Designing a minibinder against a DUF433 protein

The target was a DUF433 domain-containing protein from Chloroflexota. Its binding site was mostly helical, with nonpolar patches among charged side chains and a cluster of arginines on a strand and a neighboring loop.

Target sequence: MIPAAPTITIPLHTDEEGVIRVGKSRVRLEQIIHAYYLGETPEGIVDSFPSLTTSDVYAVVAYYLANRQAVDAYVRQRDEQVEQIIHEMQSNLTPEARDLRTRLRAYKDDQKKHQ

The starting binder, 84 residues long: SRKEVYQKIGKTLNPLLVIKEYLLEQKKKGNIPPDSEFTEEDYKNILKKKISPDLDEDDIEDVLDEIVEKFKEDIKDLIKLLNQ

In silico complex, binder last:
């Protein structure tokens, strides 16, 4: 018999610093939402995050669809944190690091010419 | 705090340079493996050795996930470049 008013718990929890994680794992909410933005199915997402269950991923997607604006804003805030880290890593490079970046850019450009 | 950990890693870690140094050590011992033999976990483990062990482990893991996601294609190209 199915209960007259069944419920499930959305498997999200927030740590002391505001990071939202999924299920019994370290997987962050924004990792799931980014995959969803790219058009991955819940089953494809589970393949990418094997510490999660299919039920976890479907519940998170359902939560997102019901709370798009709030979740999108949260993901944007998290993305800004990442971009700041990357910006710091690319600022004030040593001569060695700058040379490596230049060589890698030249390599990438050469590979595109031969595609 | 997490913000302080993220800022310290961002200011002190150069992911591509760390990976290059690791790969050149492999070359001295024999070969640099092709990029298909590396996992993202391998990249994280190489980078983690250059991060202070005094920092919070969960914060380190979160930052490394983001760093590897951002730089993984560059790392693959670096491996190919060094194998030329």
């Amino acid at each position: 018999m199915i209960p007259a008013a069944p419920t499930i718990t959305i498997p999200l929890h927030t740590d002391e610093e505001g990071v939202i994680r999924v299920g019994k794992s370290r997987v962050r909410l924004e990792q799931i939402i980014h995959a969803y933005y790219l058009g991955e199915t819940p089953e494809g997402i589970v393949d990418s995050f094997p510490s999660l269950t299919t039920s976890d991923v479907y519940a998170v997607v359902a939560y997102y669809l019901a709370n798009r604006q709030a979740v999108d804003a949260y993901v944007r805030q998290r993305d800004e944190q990442v971009e700041q880290i990357i910006h710091e890593m690319q600022s004030n490079l040593t001569p060695e690091a700058r040379d490596l970046r230049t060589r890698l850019r030249a390599y990438k450009d050469d590979q595109k010419k031969h595609q | 705090s997490r913000k302080e950990v993220y800022q310290k890693i961002g200011k002190t870690l150069n992911p591509l340079l760390v990976i290059k140094e690791y790969l050149l050590e492999q070359k001295k011992k024999g070969n640099i493996p092709p990029d298909s033999e590396f996992t993202e976990e391998d990249y994280k483990n190489i980078l983690k050795k250059k991060i202070s062990p005094d920092l919070d482990e969960d914060d380190i893991e979160d930052v490394l996930d983001e760093i590897v996601e951002k730089f993984k294609e560059d790392i693959k190209d670096l491996i190919k470049l060094l194998n030329q």

All structures and binding outcomes here were computed predictions, not measurements. Each step made several swaps in the binder and was compared with the baseline, the best design up to that point.

The first step, K11R/E61R/F71Y/D77S, was a large downgrade to predicted binding. No reliable pose emerged, so only the old contacts offered clues. Binder E61 had rested against target R26, where another arginine might be repelled. The other swaps altered side chains lying against target E88, I86, Y107 and K108, so none could be singled out.

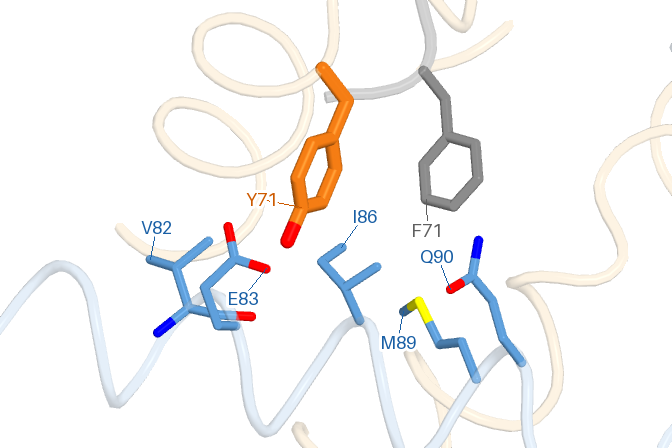
F71Y, overlaid on the earlier pose near target I86, M89 and Q90, with the old side chain gray, the new one orange and target residues blue. Throughout, dashed lines are the polar contacts of just the one model drawn; the text counts only contacts that most of the models share.

Next to the baseline, the K20H/E21K/D62A/K70P variant was predicted to bind far worse, and its placement was uncertain. Binder D62 had formed salt bridges with target R21, R26 and R28, which alanine cannot do. Proline at position 70 may also have disrupted the binder's long C-terminal helix.

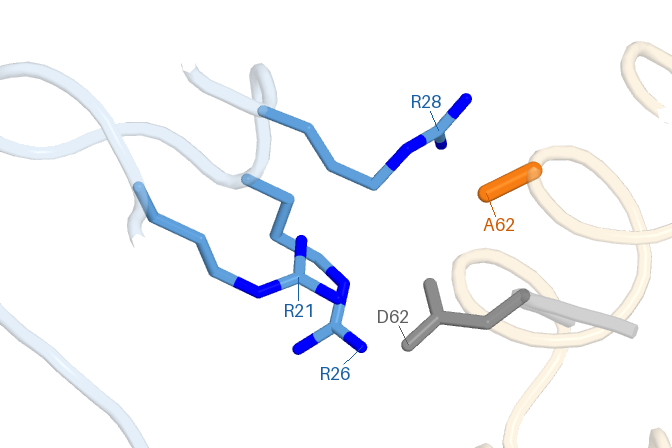
D62A with target R21, R26 and R28.

Under R2K/P15F/L17D/L81F, modelled binding was much worse, again without a dependable pose. Binder L17 had lain against target E96, an unwelcoming neighbor for aspartate. Phenylalanines might also have crowded target M89 and Y107, and R2K altered the binder's salt bridge partner for target D15.

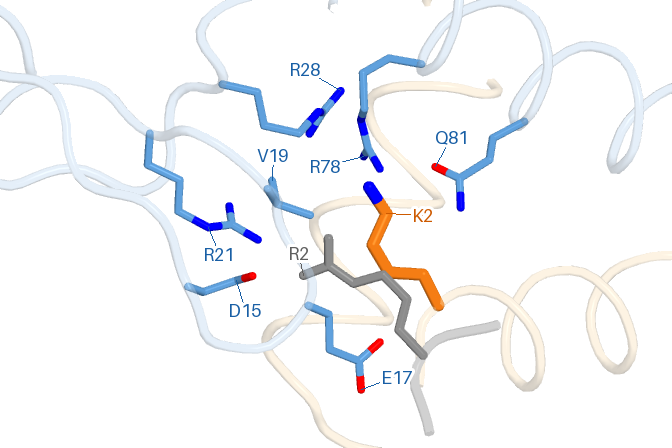
R2K, overlaid on the earlier pose near target D15, E17, V19 and R21.

G10D/L13N/D77E sharply weakened predicted binding and left the pose unresolved. Binder G10 had made a backbone hydrogen bond with target M89, and binder L13 had leaned on the same residue. Polar replacements plausibly suited that greasy neighbor poorly.

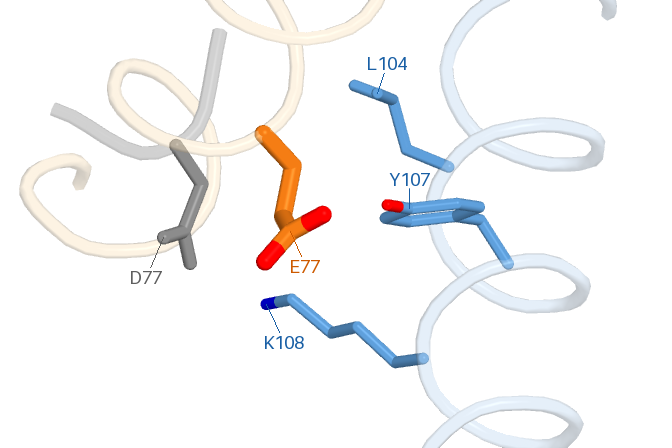
D77E with target L104, Y107 and K108.

The complex with the Y6I/D65S/L81M variant was predicted to be tighter than the baseline. Binder I6 still touched target I85, and S65 replaced a salt bridge to target R28 with a hydrogen bond. Binder M81 lay against target L104 and Y107, where leucine had met R103 and Y107, so its flexible chain may have found a better nonpolar fit. Binder E66 also gained a salt bridge to target R78. All three swaps were carried forward.

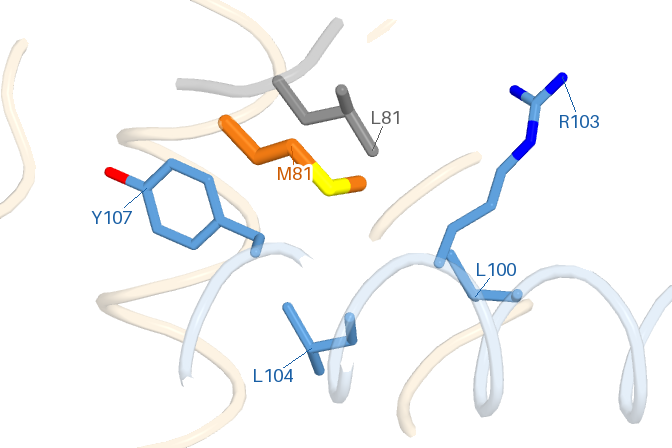
L81M with target L100, R103, L104 and Y107.

With R2Y/L17F/E69F/D77A, computed binding deteriorated steeply, and no trustworthy pose remained. In the baseline, binder R2 had hydrogen-bonded to the backbone of target E17, and binder E69 to target H34. Binder L17 had sat by target E96, A97 and L100, and D77 by Y107 and K108. These contacts did not reveal which change mattered.

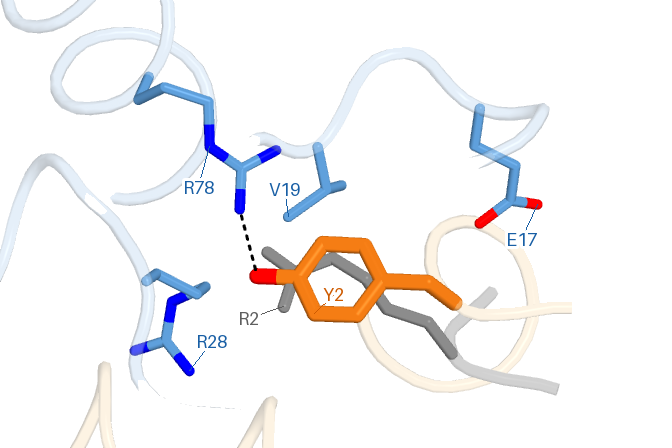
R2Y with target E17, V19, R28 and R78.

S1R/N14T amounted to a major downgrade in predicted binding, with no convincing pose. Binder S1 had only grazed target E17, and binder N14 had just brushed target L93 and A97. Such faint contacts did not explain the loss.

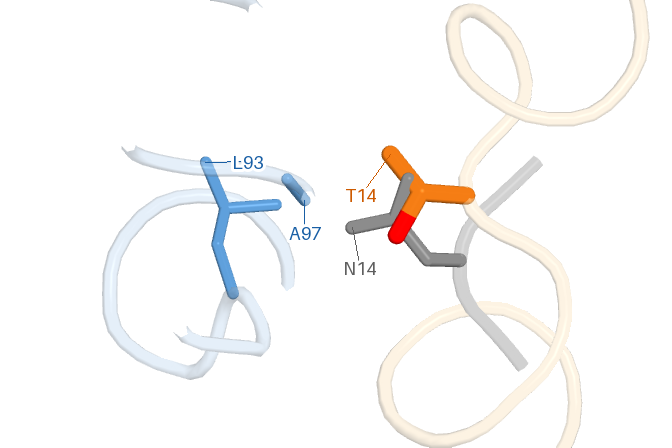
N14T with target L93 and A97.

Compared with the baseline, the S52P/E69F/K70Y/E73D variant was expected to bind better. Binder F69 traded a hydrogen bond to target H34 for packing against H34 and L38. Binder Y70 gave up lysine's salt bridge to target E83 but stayed against V82 and I86. Aromatic rings plausibly covered these largely nonpolar patches well. Binder P52 had no lasting target contact, and D73 only skimmed target K108. The four swaps entered the baseline together.

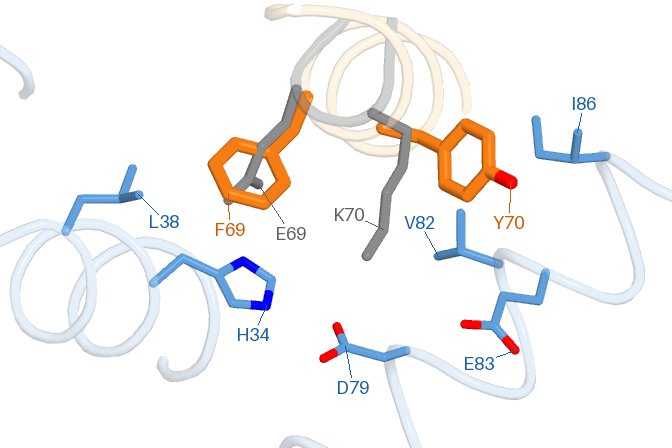
K70Y and E69F with target H34, L38, V82, E83 and I86.

Under P15I/D74N, predicted binding was far worse and the pose was in doubt. Neutral asparagine could not keep the salt bridge from binder D74 to target K108. Binder P15 had met target M89 from the start of the binder's second helix, where proline may also have helped set the backbone shape.

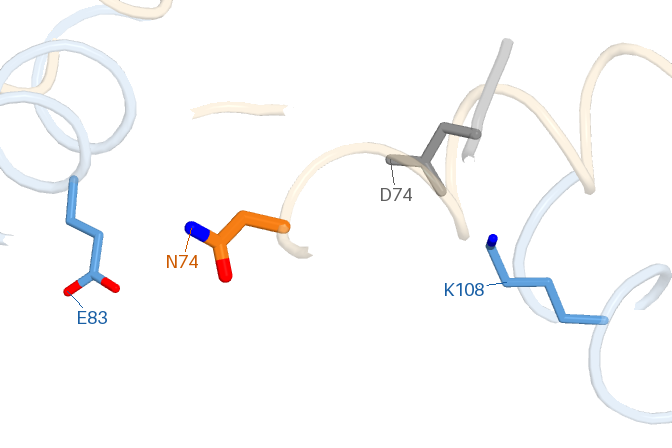
D74N, overlaid on the earlier pose near target E83 and K108.

I6Y/Y70N had little effect on modelled binding. The restored binder Y6 reached target M89 as well as I85, while the smaller N70 kept target I86 but lost V82. A gain may have offset a loss, or neither may have mattered much. The baseline stayed as it was.

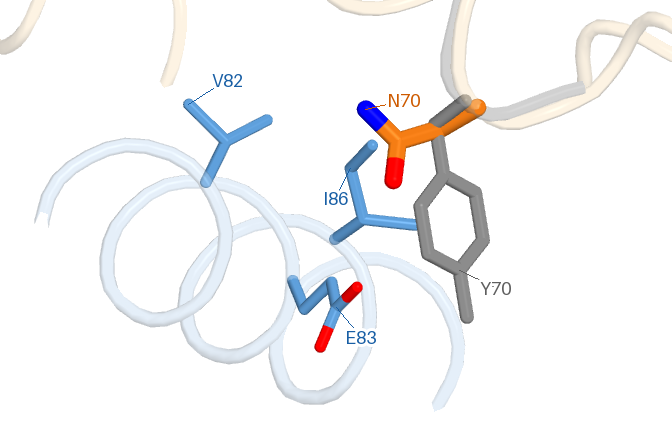
Y70N with target V82, E83 and I86.

The complex with the I6Y/L17F variant was predicted to hold more tightly than the baseline. Binder Y6 lay against target I85, as isoleucine had. Binder F17 contacted target E96 and L100, and its broad ring may have covered that helix face better than leucine. Binder K72 also reached target L38. Both swaps were kept. L17F, like E69F, had appeared in the sixth step, showing that a poor combination can conceal usable swaps.

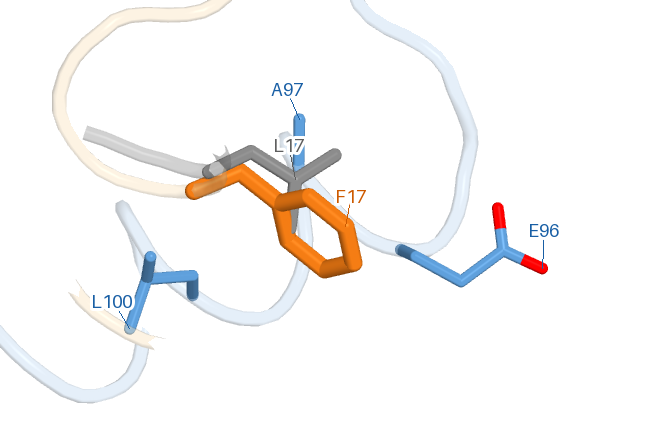
L17F with target E96, A97 and L100.

With N14D/K20Y, predicted binding improved over the baseline. Asparagine had rested on target A97, whereas binder D14 also touched target L93 and formed a salt bridge with R101. Binder Y20 kept the contact with target L100 and replaced a like-charge encounter with target R103 by a hydrogen bond. Both swaps seemed to suit this positively charged helix, and both were carried forward.

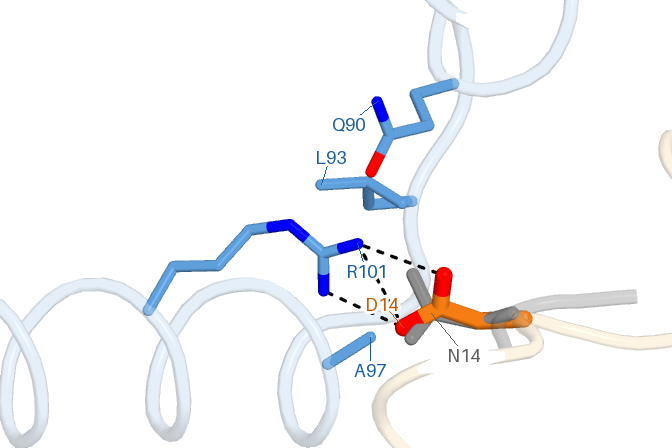
N14D with target Q90, L93, A97 and R101.

L16E/D62E was a downgrade to predicted binding. Binder E16 exchanged packing against target R101 for a salt bridge, and E62 retained the bridges to target R21, R26 and R28. Elsewhere, binder D58 lost its bridge to target R26 while D59 gained one. The new charge at position 16 may have cost more to strip of water than it repaid, or the longer side chain at 62 may have shifted the fit.

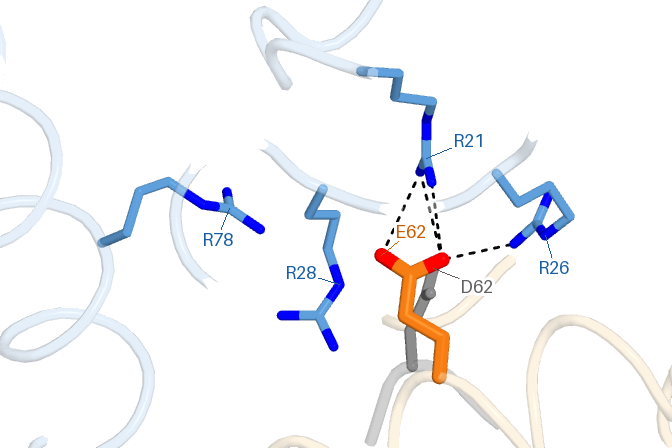
D62E with target R21, R26, R28 and R78.

Beside the baseline, the P34T/F71Y variant was predicted to bind about equally well. Binder position 34 stayed clear of the target. Binder Y71 remained against target I86 and added hydrogen bonds to Q90 and R101, which perhaps only replaced bonds to water. Neither swap was adopted.

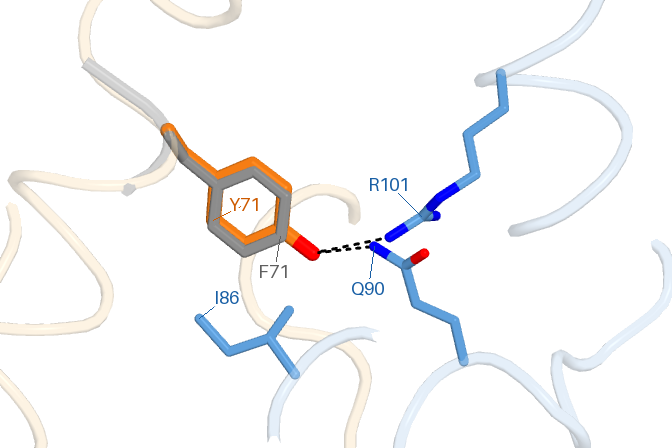
F71Y with target I86, Q90 and R101.

Under P15L/F69A/L78Y, computed binding was much worse. Binder L15 scarcely reached target M89, and A69 lost the ring's contact with target H34. Binder Y78 touched target L100 as well as L104, but the hydrogen bond from binder Y20 to target R103 disappeared. Lost packing was a plausible cause, though no single swap was isolated.

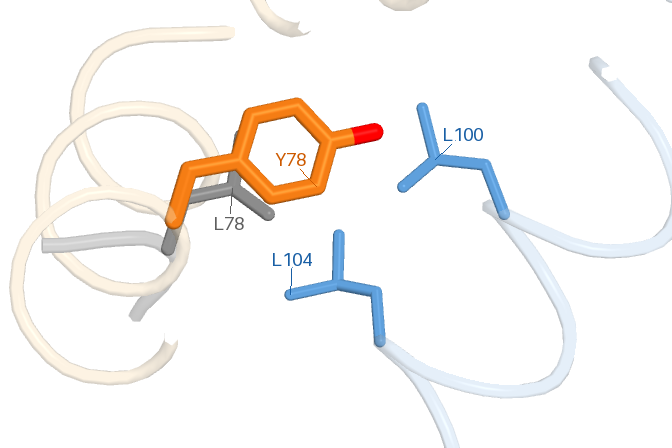
L78Y with target L100 and L104.

F71Y/D77A left predicted binding essentially unchanged. Binder Y71 again hydrogen-bonded to target Q90 and R101, this time without the I86 contact. Binder A77 still touched target K108 but had no salt bridge, suggesting that this charge was dispensable or that its loss was offset. The baseline was retained.

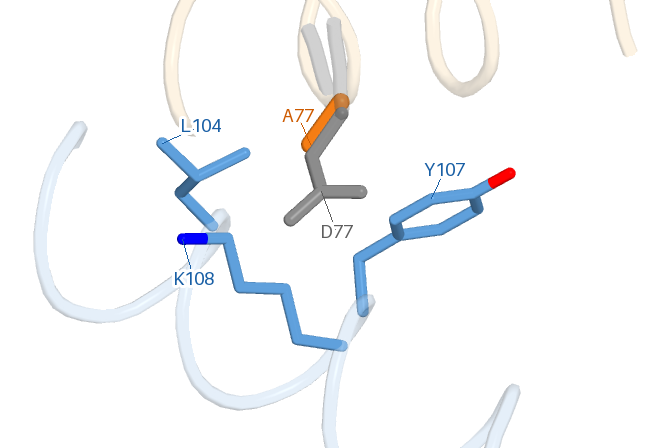
D77A with target L104, Y107 and K108.

The best design overall came from the twelfth step. It had a confidently modelled interface and was predicted to bind far better than the start. It carried N14D/L17F/K20Y/S52P/D65S/E69F/K70Y/E73D/L81M, with position 6 back at tyrosine.

Final sequence: SRKEVYQKIGKTLDPLFVIYEYLLEQKKKGNIPPDSEFTEEDYKNILKKKIPPDLDEDDIEDVLSEIVFYFKDDIKDLIKMLNQ

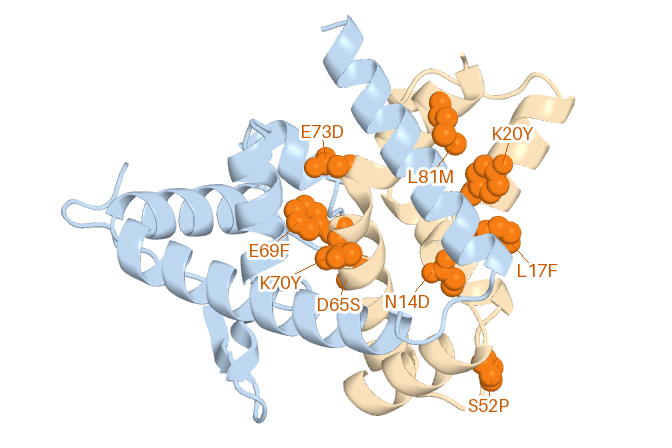
The whole final complex, with the target pale blue, the binder pale orange and side chains that differ from the start as orange spheres.

The predictions favored a binder that covered the target's helices with nonpolar and aromatic side chains. Binder Y6, I9 and P15 met target I85 and M89, and binder F17 and Y20 covered target L100, with Y20 also hydrogen-bonding to R103. Binder F69 lay on target H34, Y70 and F71 on target I86, and L78 and M81 on target L104, with M81 extending to Y107.

The favored design also set acids against the target's basic residues. Binder D58, D62 and E66 served the cluster of target R21, R26, R28 and R78, while binder D14 paired with target R101 and binder D74 with target K108. Positions 70, 71 and 77 looked more tolerant of change.

Because swaps always came in groups, the cautions are inferences. The predictions disfavored variants that replaced binder P15 or R2, removed the charge at 62 or 74, cut F69 down to alanine, made L13 or L16 polar, or placed like charges face to face. Extra hydrogen bonds and salt bridges did not reliably help, and the favored designs kept their nonpolar packing alongside them.